# Minibinder variants against a DUF3848 domain-containing protein

The target is a DUF3848 domain-containing protein from Oscillospiraceae, possibly just one domain of it. The site is a largely helical surface, and the binder, a 73-residue minibinder, faces it with its second and third helices.

Target sequence: MDYCKELQDKLEESYHQLIQRWMASTSEQLIEAAEEISAAQFIYHNLADSIHEEDAAFLFHLDDPLETMTNKWIEENGWGIVHDEEIRHCIYSLREETEEFCMEPQL

Starting binder: SLAREVERKLEAGEMTPEEVKEIAAAFLVEFLYIPSNAEGSMSEEEREAAQEALGQGAVLARIAREAIRRERQ

Folding the sequences together gives this model.
Amino acid sequence: MDYCKELQDKLEESYHQLIQRWMASTSEQLIEAAEEISAAQFIYHNLADSIHEEDAAFLFHLDDPLETMTNKWIEENGWGIVHDEEIRHCIYSLREETEEFCMEPQL
Amino acid sequence: SLAREVERKLEAGEMTPEEVKEIAAAFLVEFLYIPSNAEGSMSEEEREAAQEALGQGAVLARIAREAIRRERQ
């Protein structure tokens, strides 16, 4: 399975839905969503080139990988920084949060 | 950078928060859609420049929102 390709298809569908929402937005709504717009555009265009197959598999199984990564990017980096290296840091943080709760022996 | 010049002008009273908001909105409207390389309408360098411009618009939007919030408090 090529998870990078499958992830890209998921990202593309979410991205087009965001674009339609933003194109229908007023200037005030765009101002309020500015961080999301900038981050989602950056994630969409750079995520697949910045990750390994293992990361793609993890992200593919999220409900909305674009939304999740966009929110994490904003939380970790603000939104004014455009550096590929930080994408992998965001994935690492998401893995720790998920794996800590899901992978610990508590059964 | 543009963000630092705008912050300076706001502090000096040379710009209003509403003027900054209008500039930010213009950037956001112009760059809210950036074509992929697969669509072939934009080179990688052009796409990176557009993403940087969108980031500048987002910084300006935050500056405007913060300036307006401070006036309301």
């Amino acid at each position: 399975m090529d998870y990078c390709k499958e992830l890209q298809d998921k990202l593309e569908e979410s991205y087009h839905q965001l674009i339609q929402r933003w194109m229908a937005s007023t200037s005030e709504q765009l101002i309020e969503a500015a961080e999301e717009i900038s981050a989602a555009q950056f994630i969409y265009h750079n995520l697949a080139d910045s990750i390994h197959e293992e990361d793609a598999a993890f992200l593919f199984h999220l409900d909305d990988p674009l939304e999740t990564m966009t929110n994490k990017w904003i939380e970790e980096n603000g939104w004014g920084i455009v550096h590929d290296e930080e994408i992998r840091h965001c994935i690492y943080s998401l893995r720790e949060e998920t794996e800590e709760f899901c992978m610990e022996p508590q059964l | 950078s543009l963000a630092r010049e705008v912050e300076r002008k706001l502090e000096a009273g040379e710009m209003t928060p509403e003027e900054v908001k209008e500039i930010a909105a213009a950037f956001l409207v112009e760059f809210l859609y950036i074509p992929s390389n697969a669509e072939g309408s934009m080179s990688e360098e052009e796409r990176e420049a557009a993403q940087e411009a969108l980031g500048q618009g987002a910084v300006l939007a935050r500056i405007a929102r913060e300036a307006i919030r401070r006036e309301r408090q």

All structures and binding changes here are computed predictions, not observations. Each variant is built on and compared with the working design, the best so far. Replacements are always in the binder.

## K21Y/A25D

In helix 2, binder K21 forms a salt bridge with target E28 and, like A25, rests against target I31. K21Y/A25D is predicted to weaken affinity sharply and is dropped. No reliable pose emerges. Losing the salt bridge or putting a carboxylate beside hydrophobic I31 could be responsible.

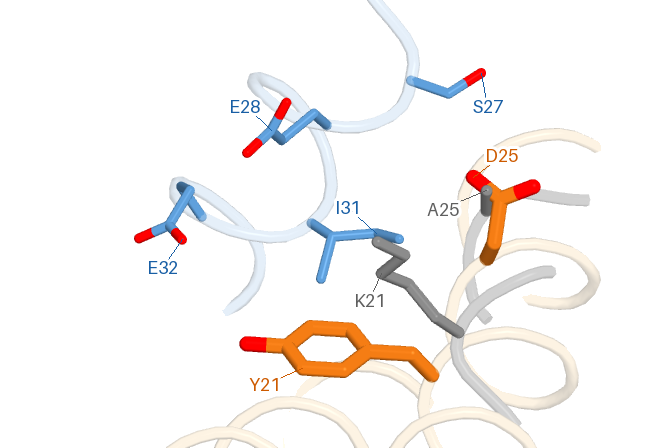
K21Y/A25D near target S27, E28, I31 and E32, with old side chains in gray, new ones in orange and target residues in blue. Each close-up shows one of several predicted models, with close polar atoms joined by dashes; the text follows the consensus of the predictions, so the two can differ.

## L28A/L54F

Binder L28 in helix 2 contacts target L30, I31 and A34, while L54 in helix 3 meets target I37, S38 and Q41. The expected effect on affinity is strongly detrimental, and the variant is discarded. The binder has no dependable placement. Alanine may leave a cavity, and phenylalanine may crowd its neighbors.

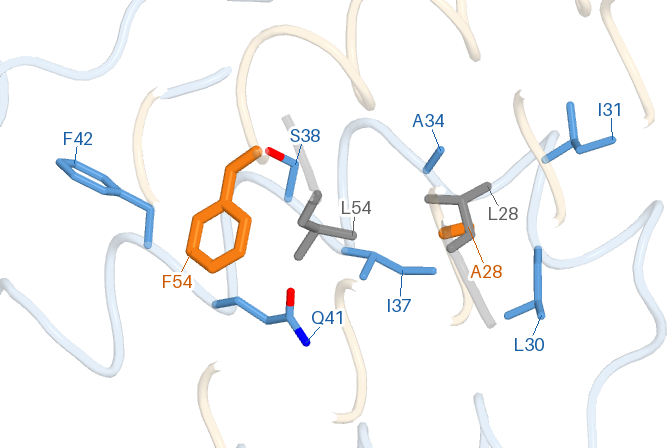
L28A/L54F among target L30, I31, A34, I37, S38 and Q41.

## A24L

Binder A24, in helix 2, only grazes target I31. In the A24L variant, the modelled hold on the target is much weaker, so alanine stays. No convincing complex forms, suggesting there is too little room for leucine here.

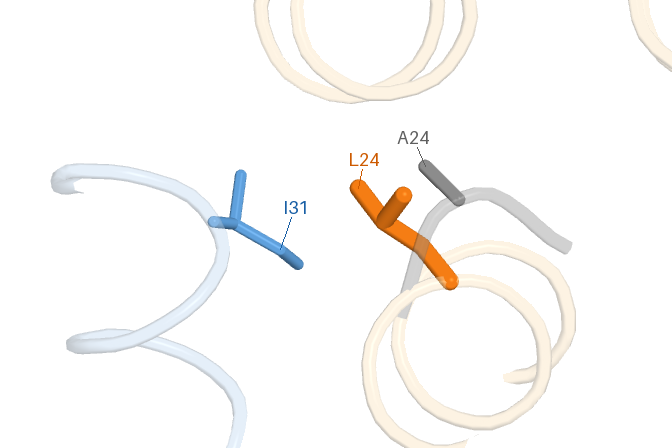
A24L beside target I31.

## F31R/R65Q

Binder F31 in helix 2 brushes target Q41. R65 in helix 3 lies against target I31, hydrogen-bonds to its backbone and forms a salt bridge with target E35. With F31R/R65Q, the binder is predicted to bind less tightly, and the pair is set aside.

R31 makes a backbone hydrogen bond with Q41. Q65 keeps the I31 contacts but, being neutral, loses the salt bridge, and binder K21 loses its own to target E28. Poorer charge pairing on this acidic stretch is a plausible cause.

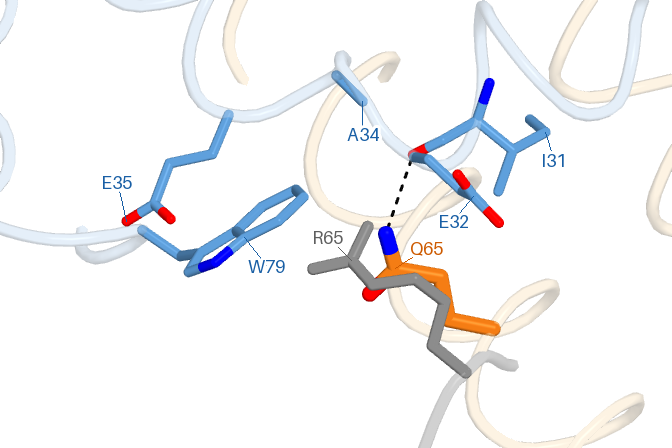
R65Q near target I31, E32 and E35.

## A58V

Binder A58, in helix 3, sits against target A34. A58V improves predicted affinity and becomes the working design. Valine keeps that contact and also reaches target E35 and W79, so its branched side chain probably fills space that alanine leaves open. Helix 2 loses some packing, but binder K21, E22 and A25 pick up target S27.

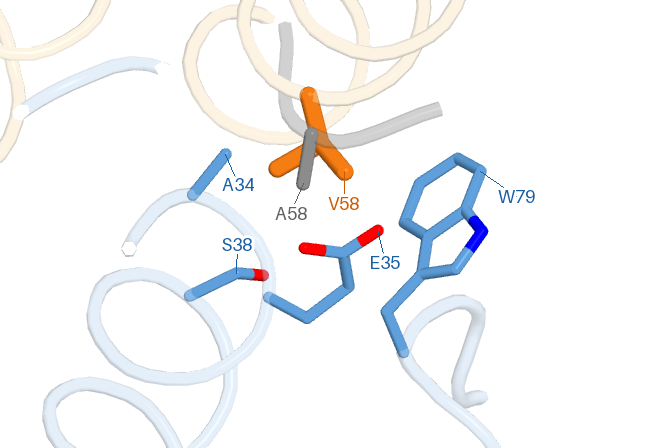
A58V with target A34, E35, S38 and W79.

## L54H/A64M

In helix 3, binder L54 contacts target S38 and Q41, and A64 skims target I31. The computed effect on affinity is severely detrimental, and neither replacement is kept. The pose is unresolved. A polar ring may substitute poorly for leucine, or methionine may be too large beside I31.

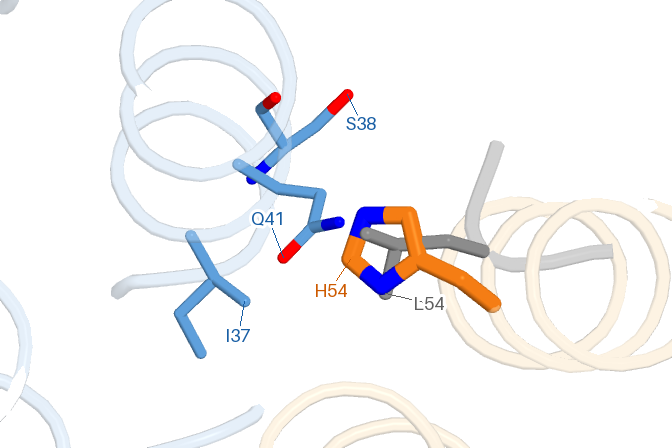
L54H near target I37, S38 and Q41.

## E22Y/F31Y

In helix 2, binder E22 hydrogen-bonds to target S27, and F31 has a backbone hydrogen bond with target Q41. In this variant, the predicted hold is essentially unchanged, and the working design stands. Y22 trades the hydrogen bond for packing against S27, perhaps an even exchange. Y31 keeps the backbone bond, which needs no particular side chain.

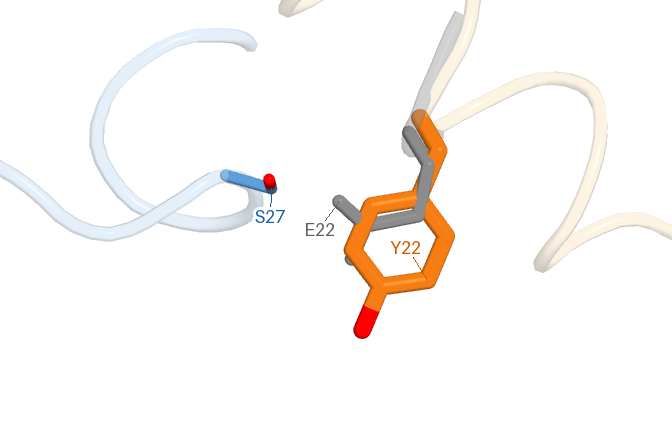
E22Y beside target S27.

## A25L/L54M

Binder A25 touches target S27 and L30, and L54 touches target S38 and Q41. With A25L/L54M, the binder is expected to bind less tightly, so both are dropped.

L25 adds target I31, and M54 exchanges Q41 for target I37. However, binder K21 and E22 lose target S27, and binder L28 loses target L30. Extra bulk at position 25 may displace its neighbors, though methionine could contribute.

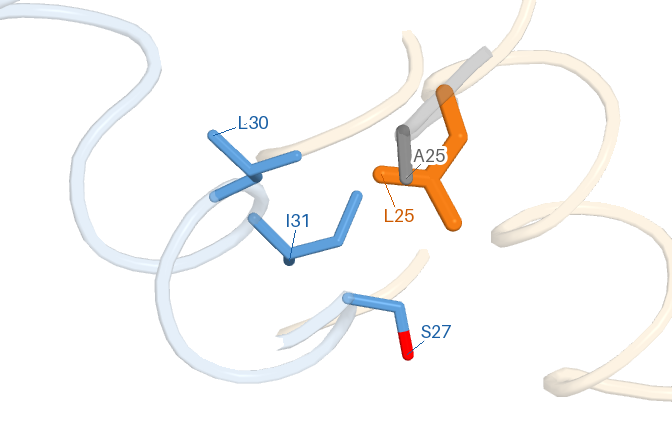
A25L with target S27, L30 and I31.

## S36T/R62L

Binder S36, in helix 2, hydrogen-bonds to target H45. R62, in helix 3, forms a salt bridge with target E35 and leans on target W79. S36T/R62L weakens predicted affinity and is not adopted.

The pose shifts, leaving T36 in faint contact with target I19. L62 touches E35 but cannot pair with its charge, and it no longer reaches W79. Either lost polar interaction could account for the decline.

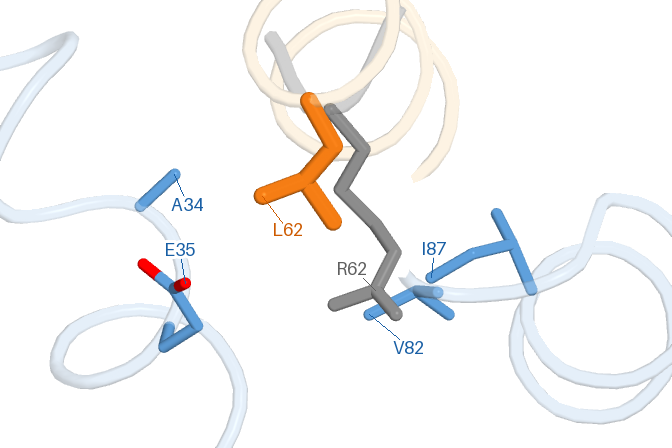
R62L near target A34, E35, V82 and I87, with the old binder superimposed on the new pose.

## K21H

Binder K21 now lies along target S27, E28 and I31. No appreciable effect on affinity is expected from K21H, and lysine stays. Histidine keeps S27 and I31 but misses E28, while small gains and losses elsewhere appear to cancel.

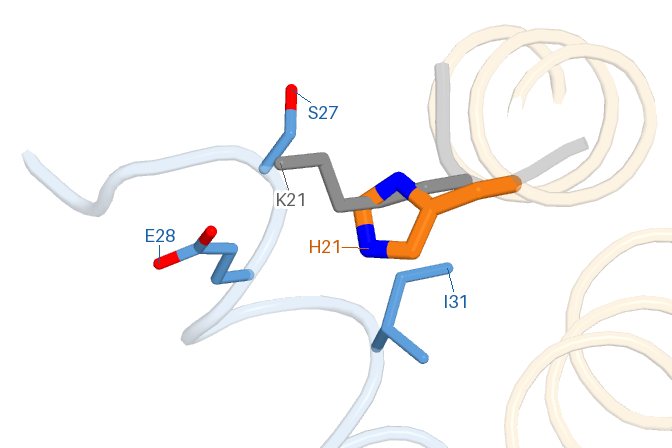
K21H with target S27, E28 and I31.

## K21Q

The same lysine, against target S27, E28 and I31, becomes glutamine. The modelled hold on the target is about the same, and the working design is retained. Q21 preserves these contacts, suggesting that positive charge is dispensable here.

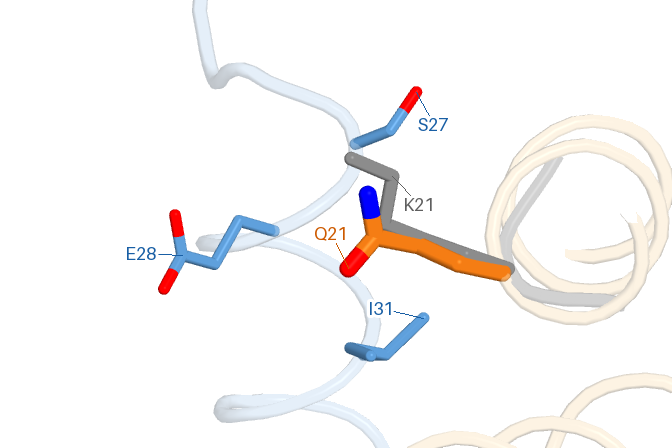
K21Q with target S27, E28 and I31.

## L28A/Q51S/A61V/R65K

Binder L28 contacts target L30, A34 and I37. In helix 3, Q51 meets target F42, A61 meets target I31, and R65 engages target I31, E32 and E35. With these replacements, the binder is predicted to bind far less tightly, and the set is discarded.

No credible pose is found. L28A is a suspect, since both variants containing it fare badly, but it is never tested alone. Lysine also lacks arginine's reach and range of hydrogen bonds.

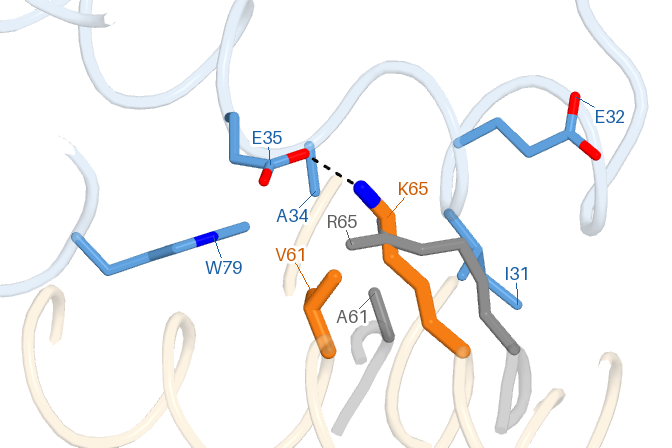
A61V and R65K near target I31, E32, A34 and E35.

## P35T/E39F

Binder P35 in helix 2 and E39 in the following loop have no consistent target contacts. P35T/E39F improves predicted affinity and is carried into the working design.

The pose shifts, with T35 settling against target Y15 and I19, and F39 against target E12 and H16. Threonine restores the backbone NH that proline lacks, and phenylalanine puts a broad nonpolar face where an acid might be repelled by E12. Both may help extend the interface, and their shares are unknown.

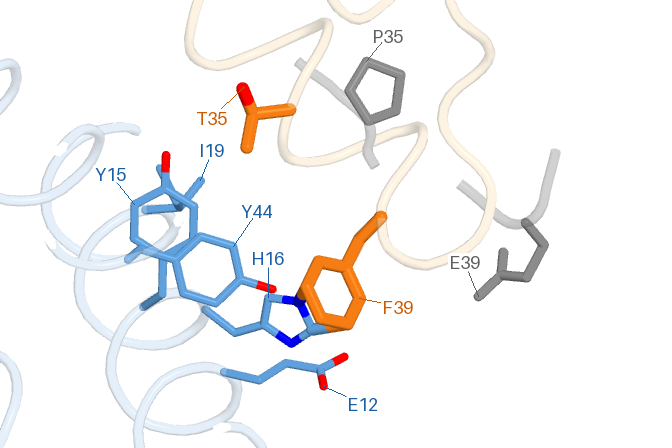
P35T/E39F near target E12, Y15, H16 and I19, with the old binder superimposed on the new pose.

## A25Y/L32D/R62V/R65V

Binder A25 touches target S27, and L32 in helix 2 nestles among target I19, W22, M23 and L30. R62 and R65 both form salt bridges with target E35, and contact target W79 and I31 respectively. The expected effect on affinity is strongly detrimental, and nothing is kept.

The binder finds no stable placement. Burying aspartate in a hydrophobic patch is probably costly, but the lost salt bridges and bulky tyrosine are also candidates.

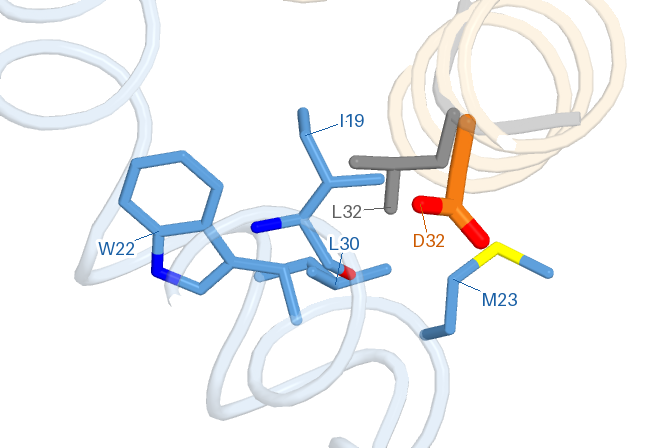
L32D among target I19, W22, M23 and L30, with the variant superimposed on the earlier design's pose.

## Y33I/V58M

Binder Y33 in helix 2 just reaches target M23, and V58 rests on target A34. In this variant, the predicted hold is roughly unchanged, so the working design stays. I33 sits more fully against M23, while M58 leaves A34 for target S38 and W79. Packing seems to be redistributed without net benefit.

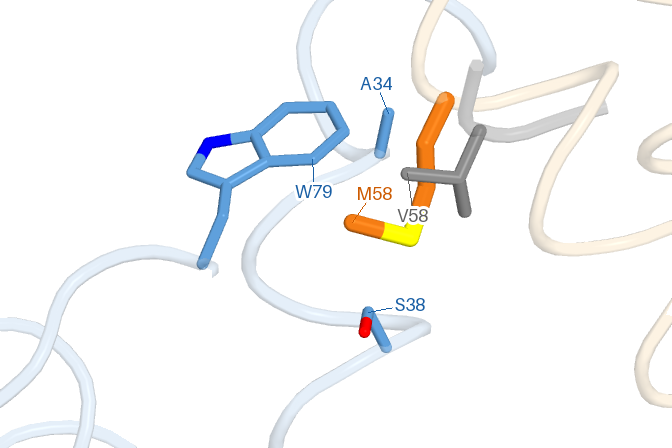
V58M with target A34, S38 and W79.

## V29L/Y33E/S36D/S41N

In helix 2, binder V29 lightly touches target L30, Y33 grazes target M23, and S36 skims target I19, Q20 and M23. Binder S41, in the loop, makes no lasting contact. With these replacements, the binder is predicted to bind more tightly, and the variant becomes the working design.

The longer L29 reaches both M23 and L30, while D36 lies against I19 and M23 and hydrogen-bonds to Q20. E33 remains marginal and N41 unengaged. The contacts point to positions 29 and 36, though neither replacement is isolated.

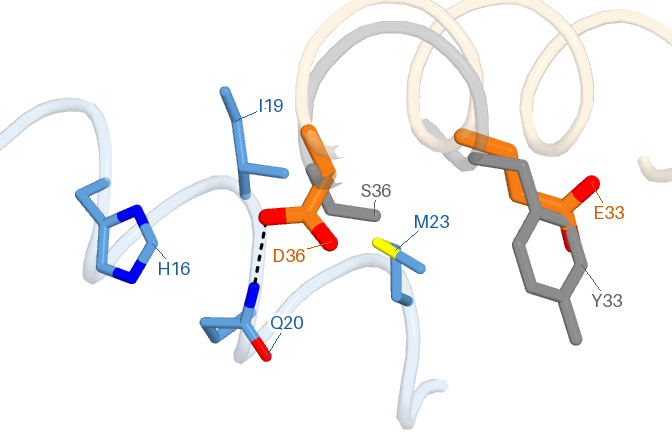
Y33E and S36D near target H16, I19, Q20 and M23.

## R72Q

Binder R72, at the end of helix 3, has a glancing contact with target E28. R72Q leaves predicted affinity much as it is and is not adopted. Glutamine has no regular target contact, so the original one probably contributes little.

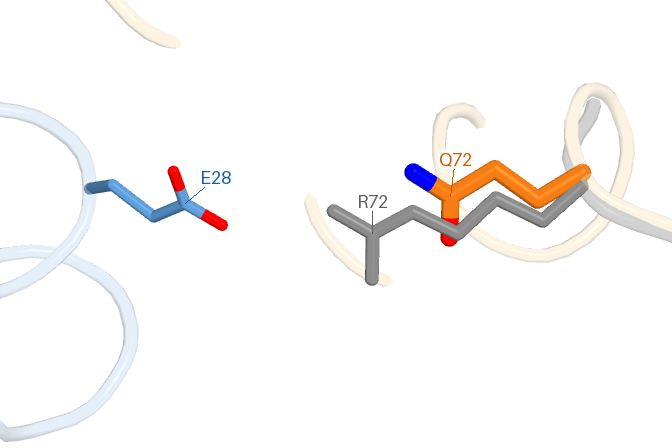
R72Q near target E28.

## K21M

Binder K21 again lies along target S27, E28 and I31. No real effect on affinity is expected from K21M, and lysine remains. Methionine keeps the same contacts, consistent with packing mattering more than charge here.

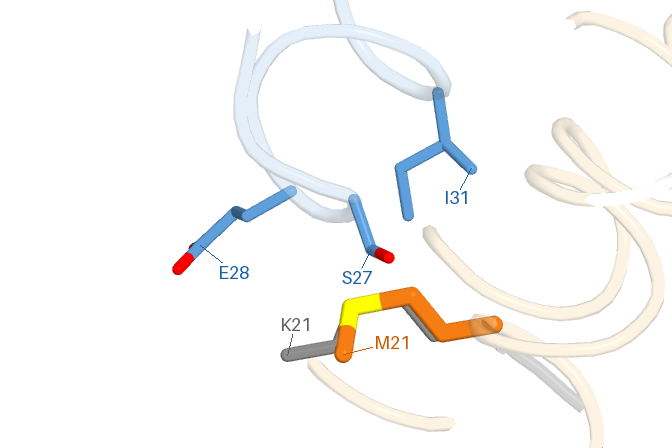
K21M with target S27, E28 and I31.

## F39T/A61R

Binder F39 contacts target E12 and Y15, and A61 contacts target I31. In the F39T/A61R variant, the modelled hold is weaker, and the pair is dropped.

T39 loses touch with the target, whereas R61 keeps I31, hydrogen-bonds to its backbone and reaches target A34. The lost aromatic contact is the likelier cause, although arginine may also unsettle nearby packing.

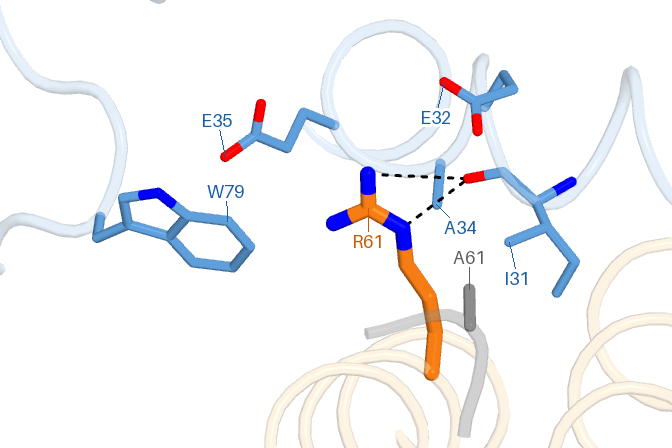
A61R near target I31, E32, A34 and E35.

## The final design

The best design combines A58V, P35T/E39F and V29L/Y33E/S36D/S41N. It has a confidently modelled interface and is predicted to bind far better than the starting binder.

Final binder: SLAREVERKLEAGEMTPEEVKEIAAAFLLEFLEITDNAFGNMSEEEREAAQEALGQGVVLARIAREAIRRERQ

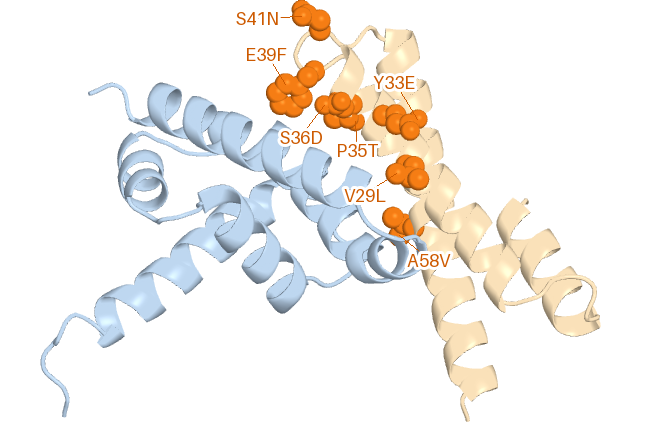
The final complex, with the target in pale blue, the binder in pale orange and side chains that differ from the start as orange spheres.

## What the target wants from a binder

The predictions favor a nonpolar face on helix 2, with binder L28, L29 and L32 covering target I19, W22, M23 and L30. They also favor extending that face toward target E12, Y15 and Q20, using threonine at binder position 35, a hydrogen-bonding aspartate at 36 and an aromatic ring at 39.

On helix 3, the favored arrangement has binder L54 against target S38 and Q41, and a medium-sized hydrophobic residue at 58, where valine improves on alanine. Arginines at 62 and 65 suit target W79, acidic E35 and the backbone of I31. Binder positions 21 and 72 are more forgiving, and positions 22, 31 and 33 tolerate some change.

The predictions argue against bulk at binder position 24 and, less certainly, at 25, 61 and 64, all near target I31. Shrinking L28, charging L32, replacing L54 or F39, and removing either interface arginine also look risky, though each is tested only alongside other replacements.